Client: The target is a four helix bundle protein from the Bacteroidota/Chlorobiota group, with this sequence: MANELEDRLFNFSIRIIGGVRKLPNEKEYKVIAYQLIKSATSVGANYQEAQGAVSQADFTNKIGLCLKEIRETNYWIRIIIAIYHNEKTDWETLKQESNELKNILASIYNKMKLKK

The starting design is a 90-residue minibinder: NLPRKRSAFRKARRKLMVEQAIAQYGRVELEENQKKLKDGGGKNEKKLKADVKKAAKNLKAALKEKLKALKKFLKERKLFEKEEAKAAAQ

The predicted pose of the binder on its target:
Amino acid sequence: MANELEDRLFNFSIRIIGGVRKLPNEKEYKVIAYQLIKSATSVGANYQEAQGAVSQADFTNKIGLCLKEIRETNYWIRIIIAIYHNEKTDWETLKQESNELKNILASIYNKMKLKK
Amino acid sequence: NLPRKRSAFRKARRKLMVEQAIAQYGRVELEENQKKLKDGGGKNEKKLKADVKKAAKNLKAALKEKLKALKKFLKERKLFEKEEAKAAAQ
């Protein structure tokens, strides 16, 4: 059976945290790691909020927030790939997953925005 | 072949996730509007009943799309798994 988007976003956040733990303990990596964890976990948190939205407009807006956060997450992953030369396959896989999550969230957003 | 079946499977999985998310919220929307009607004590009853009716129609449409996406997903998963097993045997 297909995994719920909720579970997929949670697992993505855990994988991001795991990847961040392997980054060097240097100033530029600390800054990126903080931003990446914040944006990645915010995607799932905003999705949880979306499913409890008080109206369709509120739902759509909260999905928009998810979309904003996943795009930021993709950006931080791309920076890591550009400057960090270890675990390349792992980081490329996380980048690919962030793009897939982005596509799913965008599809929800666009369908709700156009609503019939 | 395997790349085409993988792509079709991934596309169907994505669509199912999209329709599942929309249907999940559709249930919440219906429940919220039903609560508003119940809690309203008769105030704005005509509008609130219309809101419930609209939310119910939206949910029904979303569940129909979810079922369609589920059937497509199960079919494409089966075809991909068959093609994957065939490639592994070579």
């Amino acid at each position: 059976m297909a995994n719920e988007l909720e579970d997929r976003l949670f697992n993505f956040s855990i994988r991001i945290i795991g990847g961040v733990r392997k980054l060097p303990n240097e100033k530029e990596y600390k800054v990126i790691a903080y931003q990446l964890i914040k944006s990645a976990t915010s995607v799932g948190a905003n999705y949880q909020e979306a499913q409890g939205a008080v109206s369709q407009a509120d739902f759509t807006n909260k999905i928009g927030l998810c979309l904003k956060e996943i795009r930021e997450t993709n950006y931080w992953i791309r920076i890591i790939i550009a400057i960090y030369h270890n675990e390349k396959t792992d980081w490329e896989t996380l980048k690919q997953e962030s793009n897939e999550l982005k596509n799913i969230l965008a599809s929800i957003y666009n369908k709700m925005k156009l609503k019939k | 072949n395997l790349p085409r079946k993988r792509s079709a499977f991934r596309k169907a999985r994505r669509k199912l996730m999209v329709e599942q998310a929309i249907a999940q919220y559709g249930r919440v929307e219906l429940e919220e509007n039903q609560k508003k009607l119940k809690d309203g004590g008769g105030k704005n009853e005509k509008k609130l009943k219309a809101d419930v009716k609209k939310a119910a129609k939206n949910l029904k449409a979303a569940l129909k799309e979810k079922l369609k996406a589920l059937k497509k997903f199960l079919k494409e998963r089966k075809l991909f798994e068959k093609e994957e097993a065939k490639a592994a045997a070579q």

How does it sit on the target?

Consultant: None of these binders has been made or assayed, so every structure and outcome is a prediction. The binder lays its first helix across the target. In the middle, its M17, V18, A21 and I22 cover a largely hydrophobic patch that includes the target's Y47, I104, I108 and M112. Binder R10 and R14 form salt bridges with target E100, and binder E19 forms one with target K111. Further along, binder Y25 nestles against the target's Q51, A53, S55, Q56 and F59. This design is our first template, meaning the best design so far, on which each step is made.

Client: What happens with V28L and A61D together?

Consultant: Predicted binding is reduced. Binder V28 only grazes the target, whereas leucine rests against the target's A53, S55, Q56 and F59. However, the binder shifts, and its R14 and V18 lose contact with target E100 and I104, respectively. Position 61, in the second helix, makes no lasting contact either way, but neither mutation can be blamed alone.

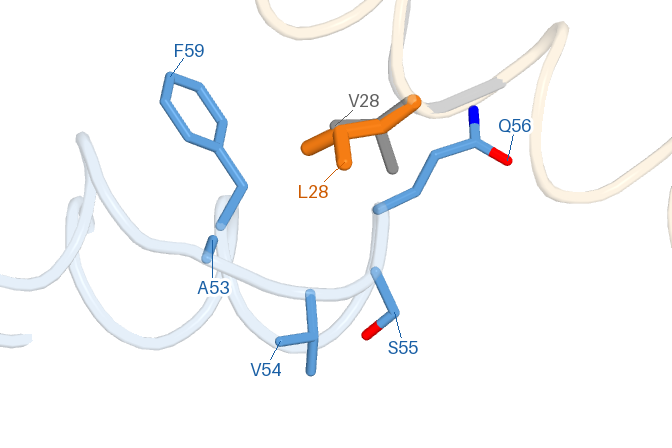
V28L near target A53, V54, S55, Q56 and F59, with the old binder laid onto the new pose, the old side chain gray, the new one orange and target residues blue. Throughout, dashed lines are the polar contacts of just the one model drawn; the text counts only contacts that most of the models share.

Client: And V18F?

Consultant: Predicted affinity falls sharply. The valine fits against the target's I104, S107 and I108, and with phenylalanine the binder has no reliable placement. The ring is probably too large for that space.

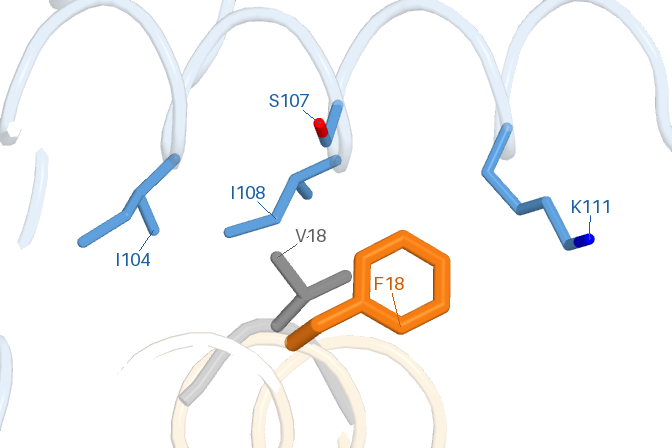
V18F beside target I104, S107, I108 and K111.

Client: What does Q20E do?

Consultant: It is predicted to be neutral. The glutamine brushes target N3 and E4, and glutamate puts a like charge near that E4. New contacts, including a hydrogen bond from binder Q24 to target N3, may offset the repulsion.

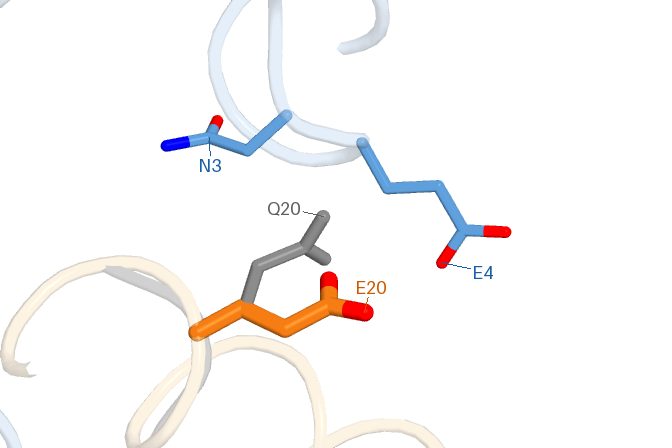
Q20E with target N3 and E4.

Client: How about V18A with I22Y?

Consultant: The pair is predicted to be strongly deleterious. Binder V18 and I22 cover the target helix from I104 to M112, and the variant finds no convincing pose. Alanine may leave a gap or tyrosine may crowd its neighbours; this step cannot separate the two.

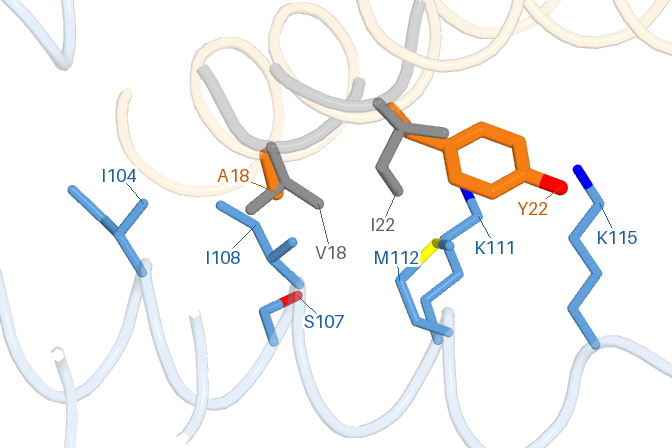
V18A and I22Y along target I104, S107, I108, K111, M112 and K115.

Client: What about R10N?

Consultant: Predicted binding is essentially unchanged. Asparagine gives up the salt bridge to target E100 and makes no stable contact in its place, so that bridge appears dispensable.

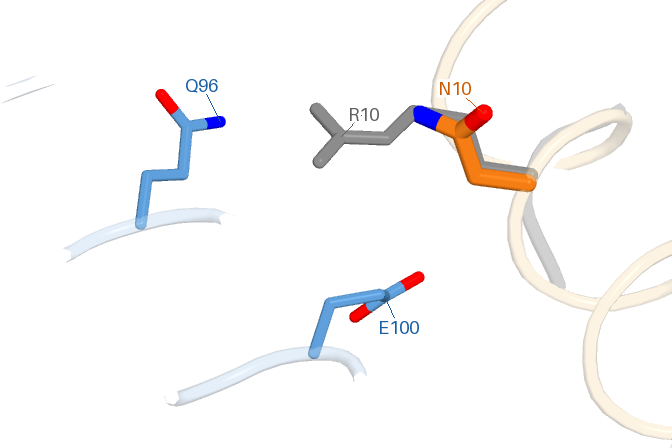
R10N near target Q96 and E100.

Client: And R10H combined with E19K?

Consultant: Predicted binding is greatly reduced. The salt bridges to target E100 and K111 both lose their binder partners, and no dependable pose remains. Lysine facing target K111 could be repulsive, though the histidine may contribute too.

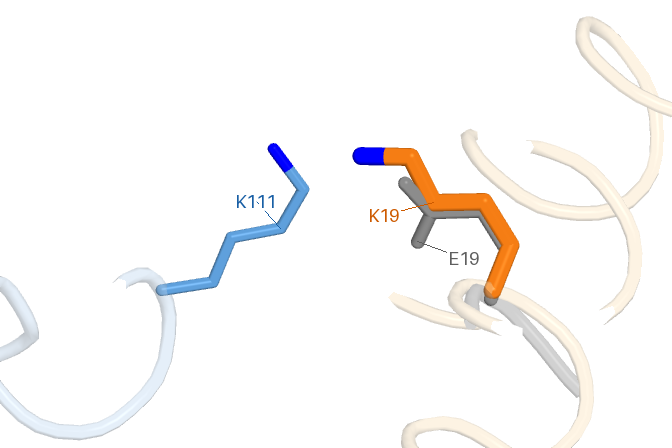
E19K beside target K111.

Client: How does Y25F fare?

Consultant: Predicted affinity falls. The tyrosine hydrogen-bonds to the backbone of target A53 and S55. Phenylalanine still packs there, against target S55, Q56, F59 and M112, but has no hydroxyl for those bonds, and binder E29 also lets go of target Q56. This spot seems to want a polar group as well as packing.

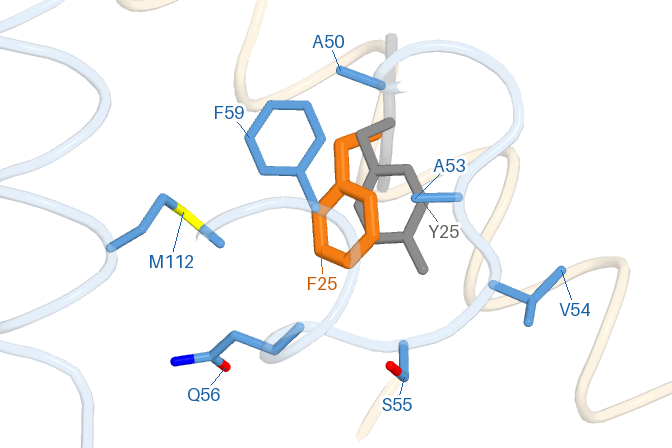
Y25F among target A53, S55, Q56, F59 and M112.

Client: What is the effect of A21Y?

Consultant: It is predicted to be highly deleterious. The alanine's methyl group tucks against target Y47 and I108, and the tyrosine variant cannot be placed with confidence. The helices probably approach too closely here to admit a ring.

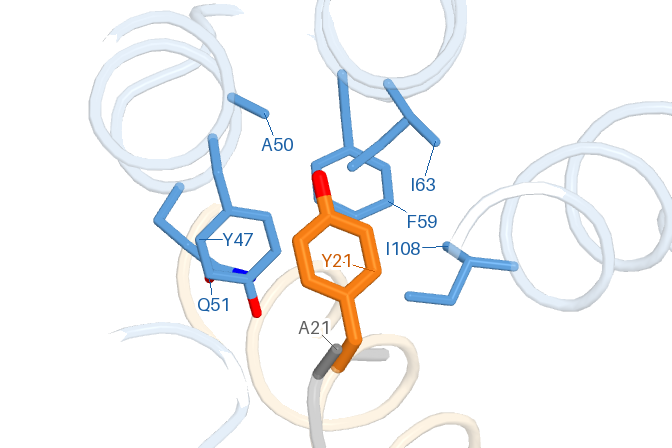
A21Y, laid onto the earlier design's pose, with target Y47, A50, Q51, F59, I63 and I108.

Client: And R77I?

Consultant: Predicted binding is reduced. Binder R77, in the second helix, only skims target M1, and isoleucine has no persistent contact. Small gains and losses appear along the first helix, including loss of the backbone hydrogen bond from binder A21 to target Q51, but the contacts offer no clear explanation.

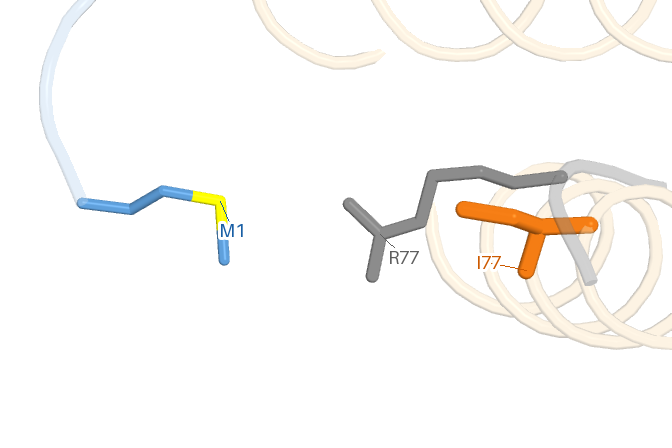
R77I near target M1.

Client: What does N58D do?

Consultant: Predicted affinity falls. This second-helix asparagine lightly touches target Q56 and K115, while aspartate reaches only the latter. Binder E29 loses its hold on target Q56, and binder Y25 its packing on target S55, so the cost may be indirect.

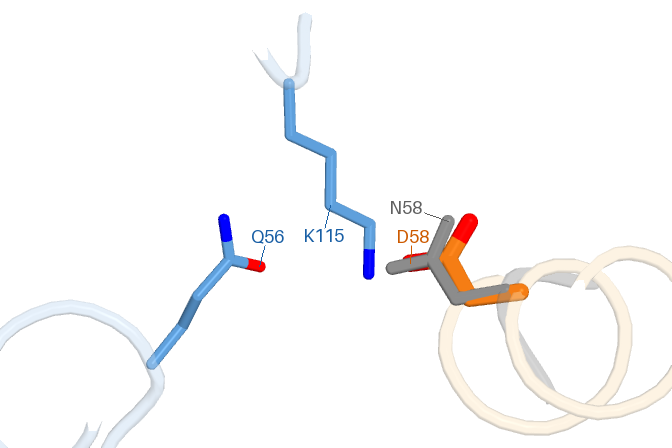
N58D with target Q56 and K115.

Client: How about E19R together with Y25R?

Consultant: Predicted affinity falls steeply, and no trustworthy pose emerges. One arginine replaces the acidic partner of target K111, and the other replaces the ring that lies against the target's loop at A53 and S55. Either could be responsible.

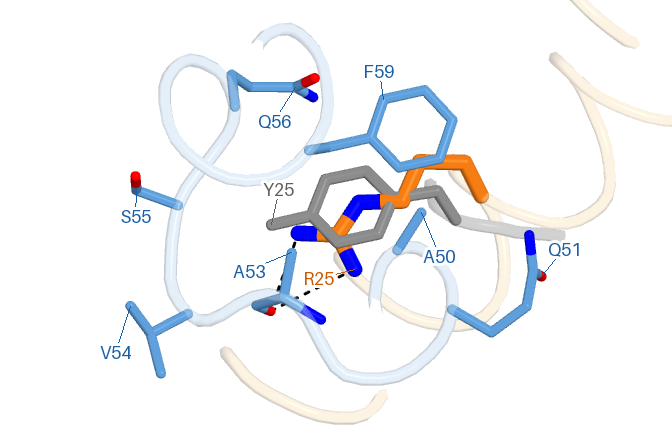
Y25R among target Q51, A53, S55, Q56 and F59.

Client: And Y25S alone?

Consultant: That mutation is predicted to be neutral. Serine gives up the tyrosine's bonds to the target loop, but the binder shifts, letting it hydrogen-bond to target Q56 and touch target F59 and M112. Set beside Y25F, this suggests that a hydroxyl matters more here than a ring.

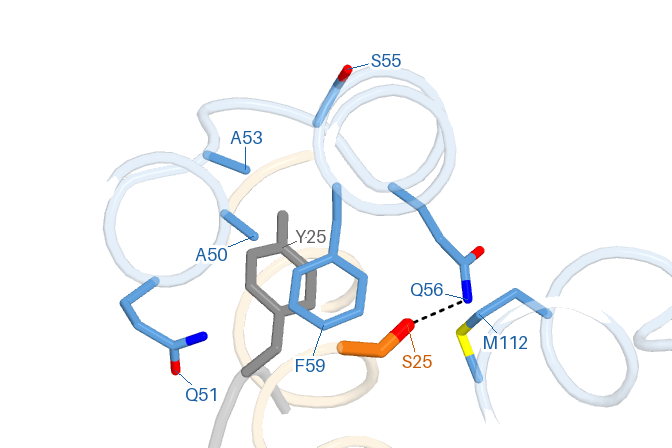
Y25S with target Q51, A53, S55, Q56, F59 and M112.

Client: What about R10K?

Consultant: Predicted binding is about the same. Lysine keeps the charge but not the bridge to target E100, while binder E65 gains a bridge to target K111. The starting design remains the template.

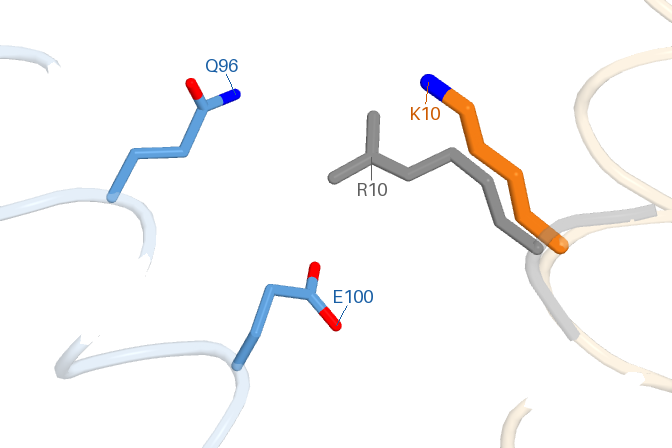
R10K near target Q96 and E100.

Client: What happens with R14N?

Consultant: Predicted binding is improved. The arginine pairs with target E100 and leans on target N103 and I104. Asparagine keeps the I104 contact and hydrogen-bonds to both R8 and E100 of the target. A short, neutral amide can donate and accept hydrogen bonds, which plausibly suits a site between opposite charges. R14N joins the template.

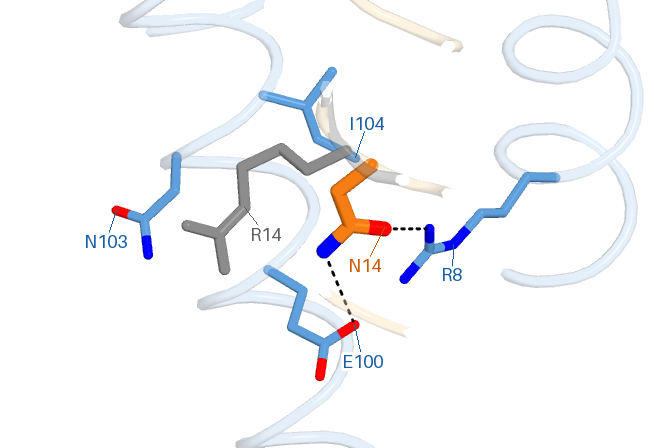
R14N with target R8, E100, N103 and I104.

Client: How does Q20E behave on this template?

Consultant: Predicted binding is effectively unchanged. Glutamine just reaches target E4, and glutamate makes only glancing contact with target M1, A2 and E4. The mutation is not kept at this step.

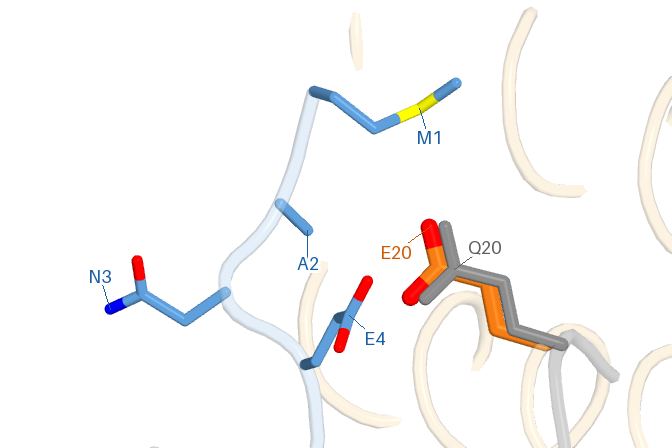
Q20E near target M1, A2, N3 and E4.

Client: And A21G?

Consultant: Predicted affinity rises. Alanine presses on target I108, whereas glycine hardly meets target Y47, F59 or I108. The binder settles differently: its R10 gains a salt bridge to target E97 and its M17 packs against target I104, although its E19 loses the bridge to target K111. Glycine usually costs helix stability, so the benefit probably comes from the new seating that removing the methyl allows. The template now carries R14N and A21G.

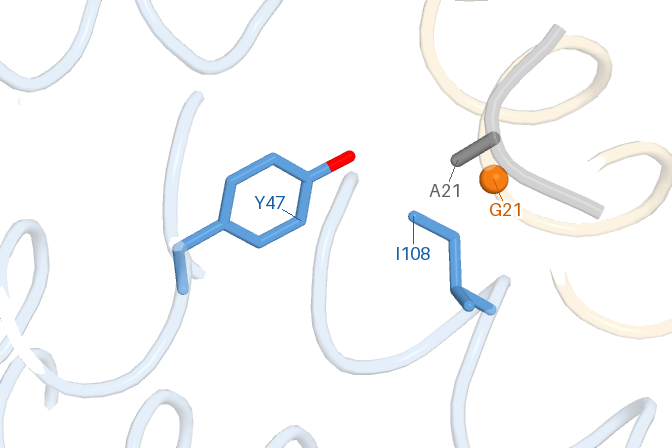
A21G beside target Y47 and I108.

Client: What do L16R and L70V do together?

Consultant: They are predicted to be neutral. Binder L16 has only a faint contact with target N3, and arginine forms a salt bridge with target E4. Meanwhile binder M17, Q20 and F73 all lose target N3, which may cancel the gain. Position 70 has no consistent contact before or after, and the template stays.

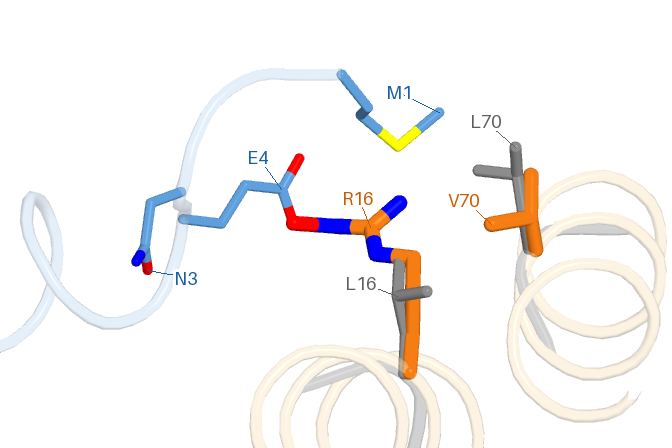
L16R and L70V with target M1, N3 and E4.

Client: How about Q24T?

Consultant: Predicted affinity holds level. Threonine keeps the glutamine's contact with target F59 and adds target Q51, while binder R27 and V28 pick up contacts nearby. Extra contacts need not add up to a better design, and this mutation is left behind.

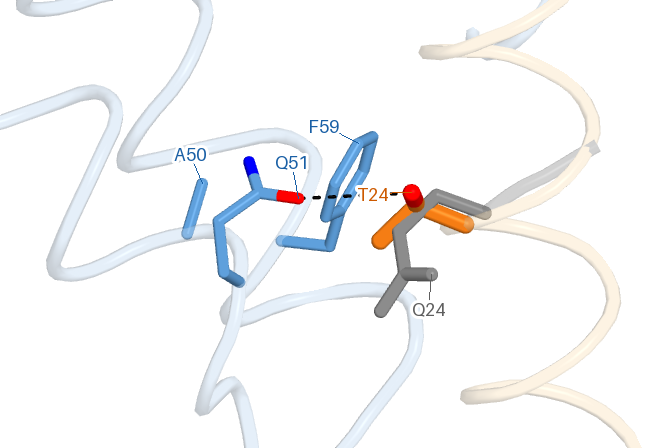
Q24T beside target A50, Q51 and F59.

Client: And L16Y with Q20E?

Consultant: The combination is predicted to be beneficial, and it becomes the template. Tyrosine lies against target E4, where leucine only grazed target N3. Glutamate trades the glutamine's hydrogen bond to the backbone of target N3 for bonds to the backbone of target E4 and L5. Those residues begin a helix, where free backbone NH groups generally welcome a carboxylate. Q20E alone is neutral on the earlier templates, so the gain could reflect the tyrosine, the glutamate in the shifted pose, or both.

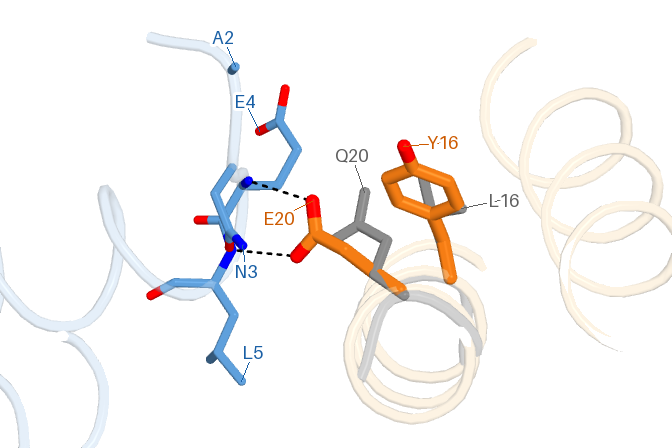
L16Y and Q20E with target A2, N3, E4 and L5.

Client: Which design is best overall?

Consultant: The one carrying R14N, L16Y, Q20E and A21G. Its predicted binding is greatly improved over the start, and its interface is modelled with confidence. Its sequence is: NLPRKRSAFRKARNKYMVEEGIAQYGRVELEENQKKLKDGGGKNEKKLKADVKKAAKNLKAALKEKLKALKKFLKERKLFEKEEAKAAAQ

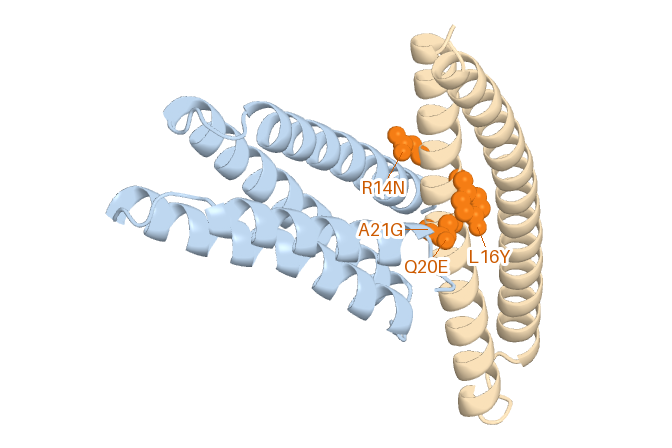
The whole final complex, with the target pale blue, the binder pale orange and the side chains that differ from the start as orange spheres.

Client: So what does this target want from a binder?

Consultant: The predictions favor one helix lying close against the target, with a compact hydrophobic centre: binder M17 and V18 on target I104, I22 alongside, and a minimal residue, preferably glycine, at position 21. Around that centre they favor hydrogen bonds, from an asparagine at binder position 14 to target R8 and E100, and from a hydroxyl-bearing side chain at position 25 near target Q56. Binder Y16 and E20 are favored as a pair at the start of the target's first helix. Position 10 tolerates asparagine or lysine, and position 24 threonine.

The predictions disfavor aromatic rings at binder positions 18 and 21, and phenylalanine at 25. A positive charge at 19 is suspect, though it appears only alongside other mutations. Even the second helix needs care, since N58D and R77I reduce predicted binding from the fringe of the interface.